# Designing a minibinder against a DUF4911 protein

The target is a DUF4911 domain-containing protein from Sporomusaceae.

Target sequence: MSRRYKGTSRFANTARKYEQDSNDIDIKLKACDINLFIRLLEGYENIVMIIPLEPKEGLVKLRPSPDTGDDVREILKTLPIEFEILG

Starting binder: MKKIIEKLINFLKLMLKYYRKIAKKNLSSEQKKIIKKKVKRAEAILDLFAKAAAKANSKDFKEDMRKTYKEARKKGVNVKLFGVIFGIMLKLFQ

Modelled complex:
């Protein structure tokens, strides 16, 4: 009997990207800053899923896990990048 | 310029606080080794960055940041994150 992978299914990830979640944080920033924004957040390895919705328009969705939403919002206050939380 | 440097220092302090919080959890021995290494690396980055930032108004700031980056590489500090912060600092003083 083969072992089942118990982690998040790859096939479900695309649908979850575009679903609205109550903990989601929608971000608008300059397109030229989007890569830096992502790289700084990635310093916190796995604290939040970063979903670039429209990178050329500077639209990014942040999807915290159920218990990291407050942590993510605190982190956003420390970033040296101007952005708007949509909302 | 000083506001952005202060924000970067606060960013690193919060990251260190977060890693220390994780390190206090009931983790496996292997997970504790991993997070303790991240804590140590974050402490080293903060120390190097704070020392370089204290010289932010000096004529030699650009060269001091290059030396700091080289020192971080020799010590095995998290080069990816430090490279991002180093790049921000250099652009501020162009």
């Amino acid at each position: 009997m083969s072992r089942r992978y118990k982690g998040t299914s790859r096939f479900a990830n695309t649908a979850r990207k575009y679903e609205q979640d109550s903990n989601d944080i929608d971000i608008k920033l300059k397109a030229c800053d989007i890569n830096l924004f992502i790289r700084l957040l990635e310093g916190y390895e796995n604290i939040v899923m970063i979903i670039p919705l429209e990178p050329k328009e500077g639209l990014v969705k942040l999807r915290p896990s159920p218990d990291t939403g407050d942590d993510v919002r605190e982190i956003l206050k420390t970033l040296p990048i101007e952005f708007e939380i949509l909302g | 310029m000083k506001k952005i440097i202060e924000k970067l220092i606060n960013f690193l302090k919060l990251m260190l606080k977060y890693y220390r919080k994780i390190a206090k959890k009931n983790l496996s021995s292997e997970q504790k080794k991993i997070i303790k290494k991240k804590v140590k690396r974050a402490e080293a980055i903060l120390d190097l960055f704070a020392k370089a930032a204290a010289k932010a108004n000096s004529k030699d700031f650009k060269e001091d940041m290059r030396k700091t980056y080289k020192e971080a590489r020799k010590k095995g500090v998290n080069v990816k994150l430090f490279g991002v912060i180093f790049g921000i600092m250099l652009k501020l003083f162009q």

All structures and outcomes here come from computer prediction, and none has been measured in an experiment.

## Target Glu42, Glu45 and their surroundings

Problem: Round 1 makes K80M in the starting binder, the first template. What follows when Lys80, on helix 4, gives up its salt bridge to target Glu42?

Solution: Predicted affinity falls. Met80 only grazes target Arg39, and an uncharged side chain is probably a poor partner for the glutamate.

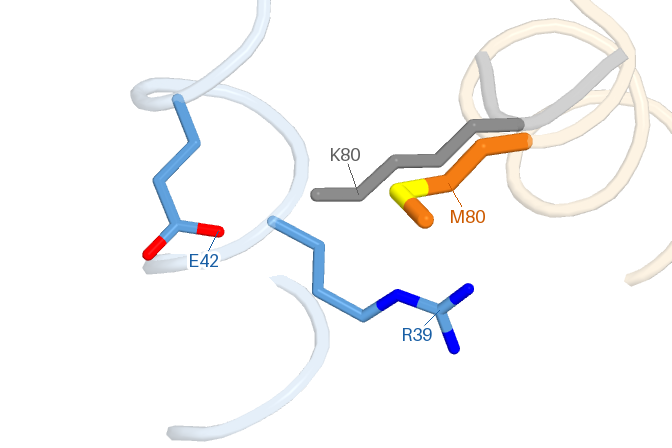
K80M beside target Arg39 and Glu42, with the old side chain gray, the new one orange and target residues blue. Throughout, dashed lines are the polar contacts of just the one model drawn; the text counts only contacts that most of the models share.

Problem: Round 2 tries Y18T/K38F. Binder Tyr18, on helix 1, rests against target Tyr44, Ile47 and Asp71, while Lys38, on helix 2, pairs with target Glu45. How does the design fare?

Solution: It ranks far lower, and the binder cannot be placed reliably. Losing the tyrosine ring, the salt bridge or both could be responsible.

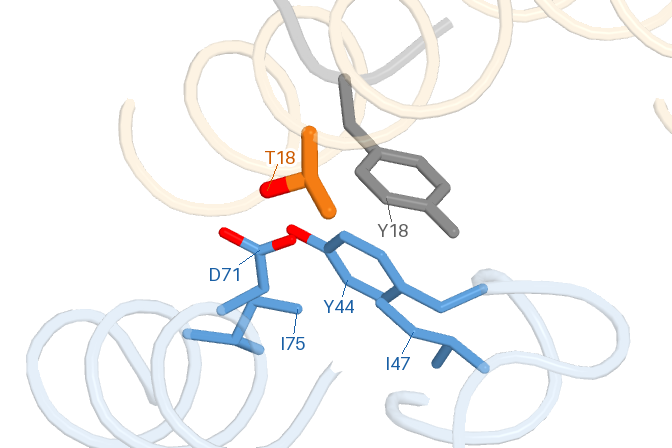
Y18T with target Tyr44, Ile47, Asp71 and Ile75.

Problem: Round 3 makes K38R alone. How does arginine compare with lysine opposite target Glu45?

Solution: It is predicted to be tolerated, with no clear gain, so the template keeps Lys38. Arg38 lies against the glutamate and preserves the salt bridge, suggesting that either positive side chain serves.

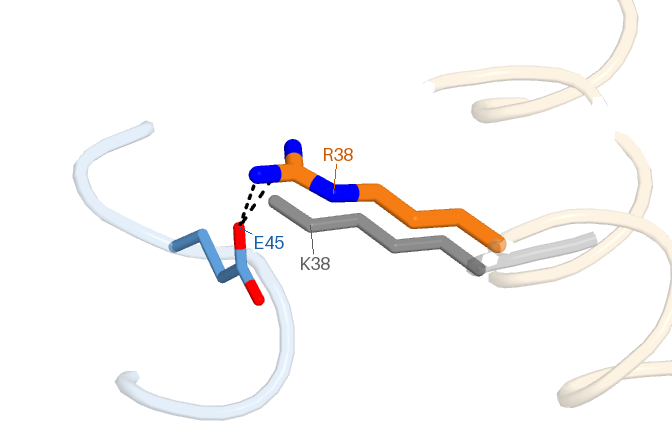
K38R next to target Glu45.

Problem: Binder Val84, on helix 4, touches target Arg39 and Leu40. What does V84T do in round 4?

Solution: Predicted affinity rises sharply, and this design becomes the template. Thr84 retains only the Leu40 contact, and binder Tyr19 shifts its hydrogen bond from the backbone of target Gly43 to that of Tyr44. A similarly sized but more polar residue may suit this spot, though the contacts do not explain so large a gain.

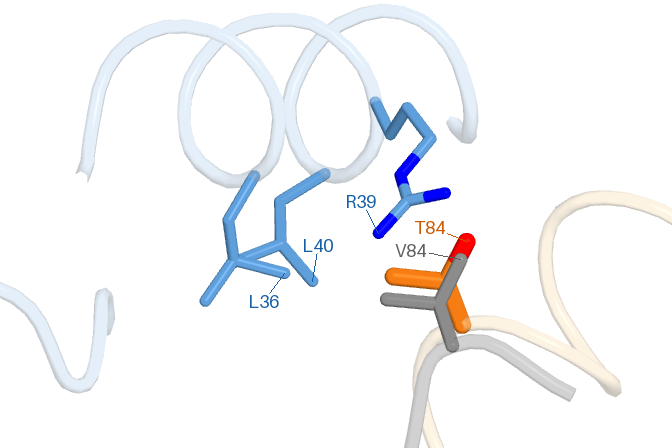
V84T with target Leu36, Arg39 and Leu40.

## The flanks of binder helices 1 and 4

Problem: Round 5 puts N10S/K21N into helix 1, where Asn10 brushes target Thr78 and Lys21 forms a salt bridge with target Asp71. What is the effect?

Solution: The pair is expected to reduce affinity. Ser10 keeps the faint contact, but Asn21 has no lasting partner, making the lost charge pair the likelier cause.

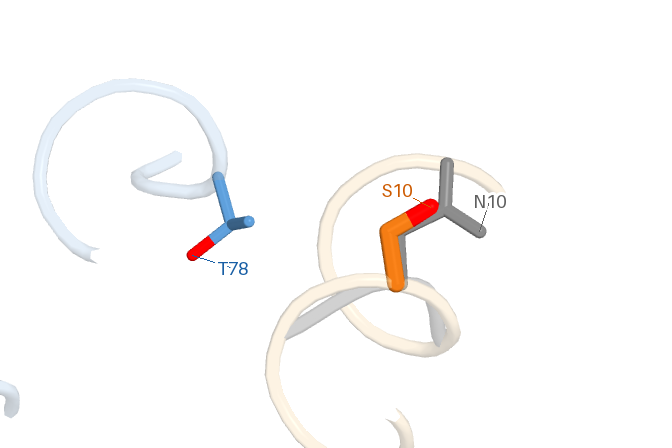
N10S near target Thr78.

Problem: Binder Leu8, on helix 1, leans on target Pro80, and Ile88, on helix 4, meets target Leu36. Where does L8R/I88K rank in round 6?

Solution: Far lower, with no dependable model of the complex. Both substitutions bring charge to nonpolar contacts, which is probably costly, but their effects cannot be separated.

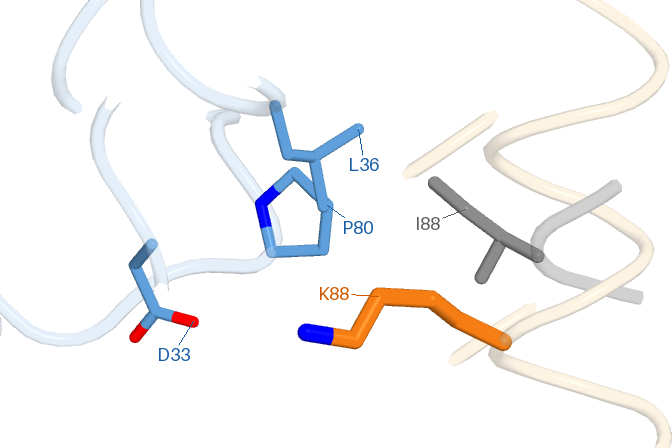
I88K with target Asp33, Leu36 and Pro80.

Problem: Round 7 introduces A52L/L81I. Binder Ala52, on helix 2, has no stable target contact, and Leu81, on helix 4, sits against target Gly43. What happens?

Solution: Predicted affinity is higher, and both substitutions join the template. Ile81 reaches target Leu40 as well as Gly43, while Leu52 remains unengaged. Binder Lys17 gains a salt bridge to target Glu74, and the hydrogen bond from binder Tyr19 returns to target Gly43. Isoleucine's branching may fit this surface better, although Leu52 could also help by stabilizing the binder.

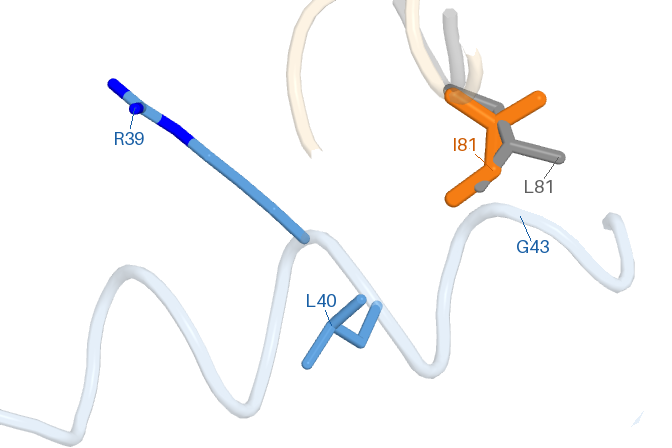
L81I with target Arg39, Leu40 and Gly43.

## The surface around target Leu40, Tyr44 and Ile75

Problem: In round 8, L14P replaces a helix 1 leucine that contacts target Glu74, Ile75 and Thr78. How does the prediction respond?

Solution: The substitution is predicted to be severely damaging, and no trustworthy binding arrangement emerges. Proline lacks the backbone amide hydrogen that a helix uses, so it likely distorts helix 1 while removing leucine's packing.

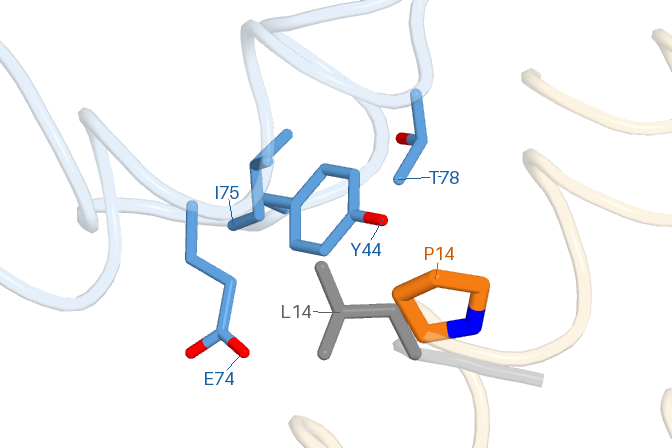
L14P with target Tyr44, Glu74, Ile75 and Thr78.

Problem: Round 9 tests M15V/Y18N on helix 1. Met15 covers target Gly43 and Tyr44, with a backbone hydrogen bond to the latter, and binder Tyr18 lies against target Tyr44 and Ile47. What results?

Solution: Predicted affinity falls steeply, and the binder's position becomes uncertain. The shorter side chains plausibly leave target Tyr44 poorly covered, though neither is tested alone.

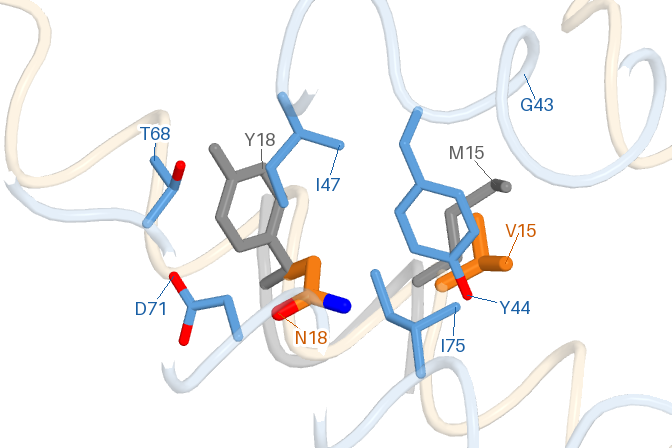
M15V/Y18N with target Gly43, Tyr44, Ile47 and Asp71.

Problem: Binder Phe11, on helix 1, nestles among target residues including Leu40, Tyr44 and Leu79, while Ile81 meets target Leu40 and Gly43. What comes of F11E/I81L in round 10?

Solution: The design ranks far lower and yields no convincing complex. Earlier templates accommodate Leu81, so suspicion falls mainly on placing glutamate's charge in a hydrophobic patch.

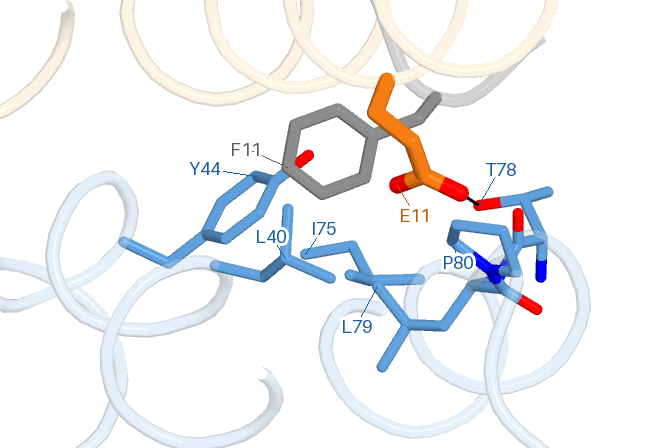
F11E with target Leu40, Tyr44, Ile75 and Leu79.

Problem: Round 11 combines K38R/I81N, changing the lysine paired with target Glu45 and the isoleucine on target Leu40 and Gly43. How does it compare with the template?

Solution: Predicted affinity is much lower. Arg38 keeps the salt bridge, and Asn81 keeps both contacts while adding a hydrogen bond to the backbone of target Leu40. Binder Lys7 loses touch with target Pro80. Since K38R alone is neutral in round 3, the likely cost is a polar amide where a hydrophobic side chain fits.

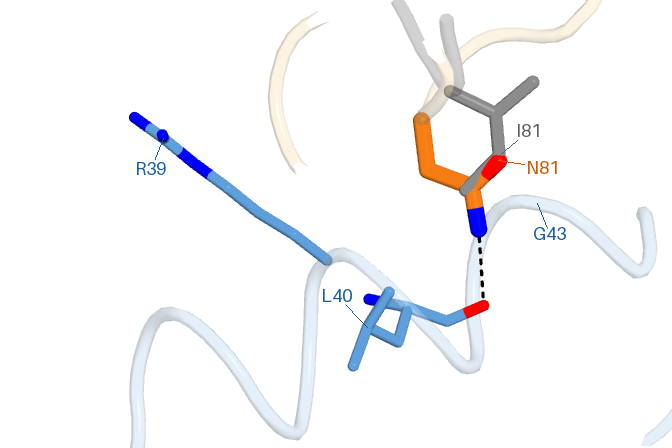
I81N with target Arg39, Leu40 and Gly43.

## Binder helix 1 and its neighbours

Problem: Round 12 makes K21R/E43K. Binder Lys21 pairs with target Asp71, and Glu43, on binder helix 2, has no regular target partner. Which way does the ranking go?

Solution: The design ranks higher and becomes the template. Arg21 holds the salt bridge, while Lys43 finds no steady contact. Binder Lys7 moves from target Pro80 to Thr78, binder Phe11 trades target Thr78 for Ile75, and binder Leu14 gains target Tyr44. The bridge from binder Lys17 to target Glu74 disappears. Arginine's reach may let helix 1 settle differently, or the added positive charge from E43K may complement this acidic site.

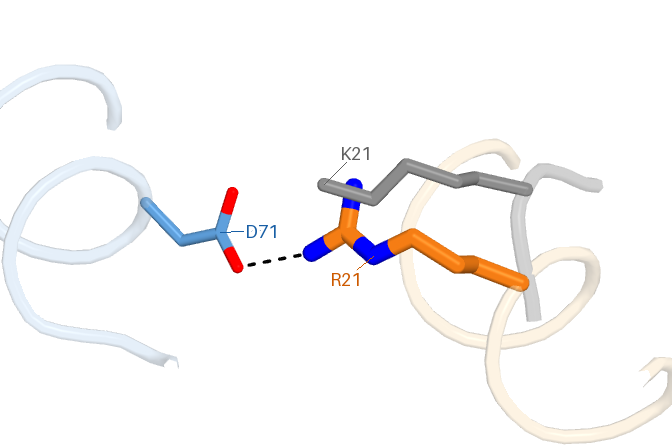
K21R opposite target Asp71.

Problem: Binder Phe11 now touches target Leu40, Tyr44, Ile75 and Leu79, and binder Leu14 touches target Tyr44, Glu74 and Ile75. What does enlarging both with F11W/L14F do in round 13?

Solution: It is expected to reduce affinity greatly. Phe14 keeps the same partners, but Trp11 exchanges target Ile75 and Leu79 for Thr78. Among other shifts, binder Tyr18 loses a hydrogen bond to the backbone of target Glu45. The combined bulk may keep helix 1 from seating closely.

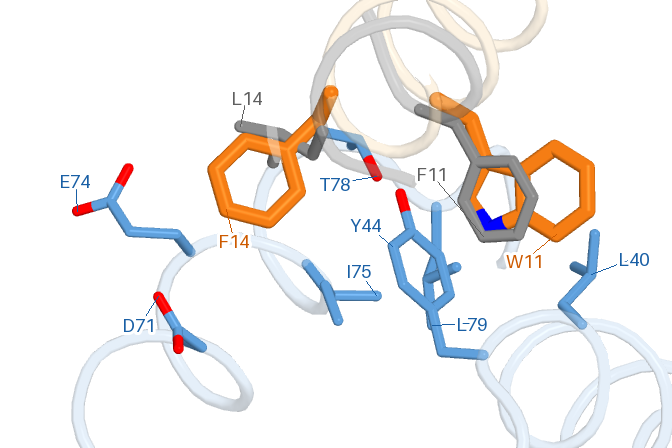
F11W/L14F with target Leu40, Tyr44, Glu74, Ile75, Thr78 and Leu79.

Problem: Round 14 applies L14V/I81N to that same leucine and to the isoleucine facing target Leu40 and Gly43. What is predicted?

Solution: The design ranks far lower. Val14 swaps target Tyr44 for Thr78, Asn81 only skims target Glu42 and Gly43, and binder Phe11 loses target Ile75. Thinner hydrophobic packing on both helices is a plausible cause.

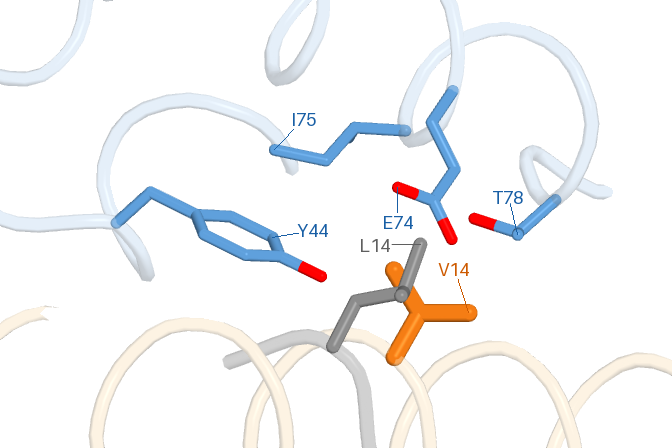
L14V with target Tyr44, Glu74, Ile75 and Thr78.

Problem: Binder Asn10 makes only glancing contact with target Thr78, as does Ile85, on helix 4, with target Leu40. How does N10H/I85V fare in round 15?

Solution: Predicted affinity is essentially unchanged, and the template stays. His10 settles against Thr78, while Val85 has no persistent target contact. These positions may matter little, or their effects may cancel.

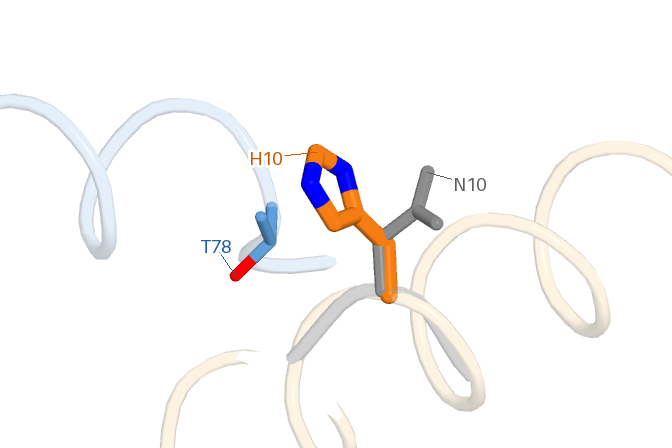
N10H beside target Thr78.

Problem: Round 16 tries Y18N/K25H. Binder Tyr18 contacts target Tyr44 and Ile47 and hydrogen-bonds to the Glu45 backbone, while Lys25, in a binder loop, pairs with target Asp67. What follows?

Solution: The pair is predicted to be highly damaging. Asn18 touches and hydrogen-bonds to target Tyr44 but loses the other partners, His25 drops the salt bridge, and binder Phe11 and Leu14 each lose an interaction with Tyr44. The new hydrogen bond apparently cannot offset these losses.

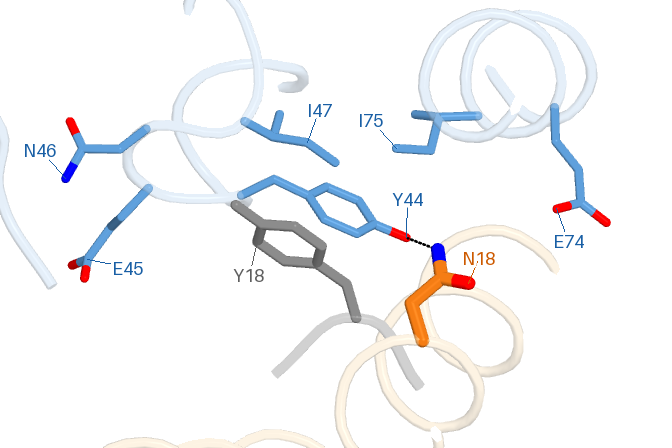
Y18N with target Tyr44, Glu45, Asn46 and Ile47.

Problem: Round 17 makes F11M alone. How does methionine compare with the ring that sits among target Leu40, Tyr44, Ile75 and Leu79?

Solution: Predicted affinity falls sharply, leaving no reliable placement of the binder. Hydrophobicity alone seems insufficient, and with the glutamate and tryptophan designs this suggests a preference for phenylalanine's size and flat shape.

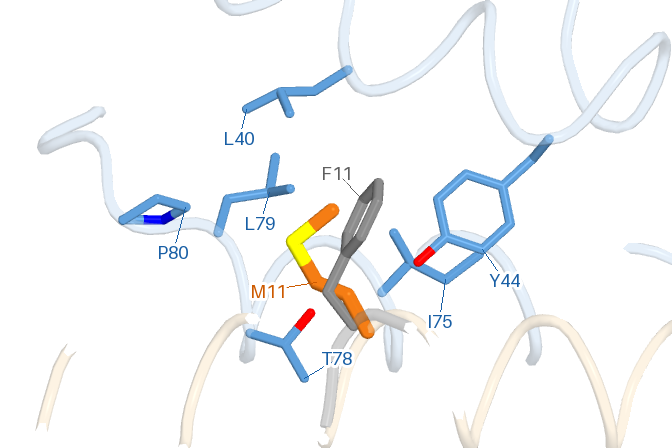
F11M with target Leu40, Tyr44, Ile75 and Leu79.

## The whole interface

The best design is the round 12 template, carrying K21R/E43K/A52L/L81I/V84T. It ranks far higher than the start, and its interface is predicted with confidence.

Its sequence: MKKIIEKLINFLKLMLKYYRRIAKKNLSSEQKKIIKKKVKRAKAILDLFAKLAAKANSKDFKEDMRKTYKEARKKGVNVKIFGTIFGIMLKLFQ

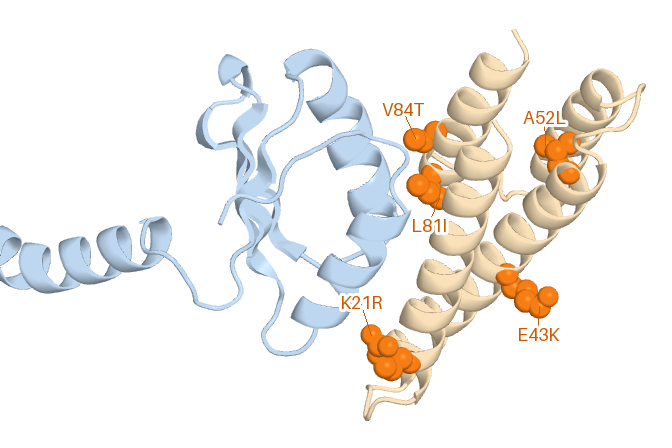
The final complex, with the target pale blue, the binder pale orange and side chains that differ from the start as orange spheres.

The predictions favor a binder whose helix 1 covers target Tyr44 and its hydrophobic neighbours with phenylalanine at 11, leucine at 14, methionine at 15 and tyrosine at 18. On helix 4, they favor Ile81 and the small, polar Thr84 against target Leu40, with nonpolar Ile88 by target Leu36. Around this core, positive binder side chains at 21, 25, 38 and 80 match target Asp71, Asp67, Glu45 and Glu42, respectively. Single substitutions support the preferences at 11, 14, 38, 80 and 84, while the rest are inferred from paired changes.

The predictions disfavor proline within helix 1, charge at hydrophobic contacts, asparagine at 81, shrinking or enlarging the core side chains of helix 1, and neutral replacements for the surrounding positive residues.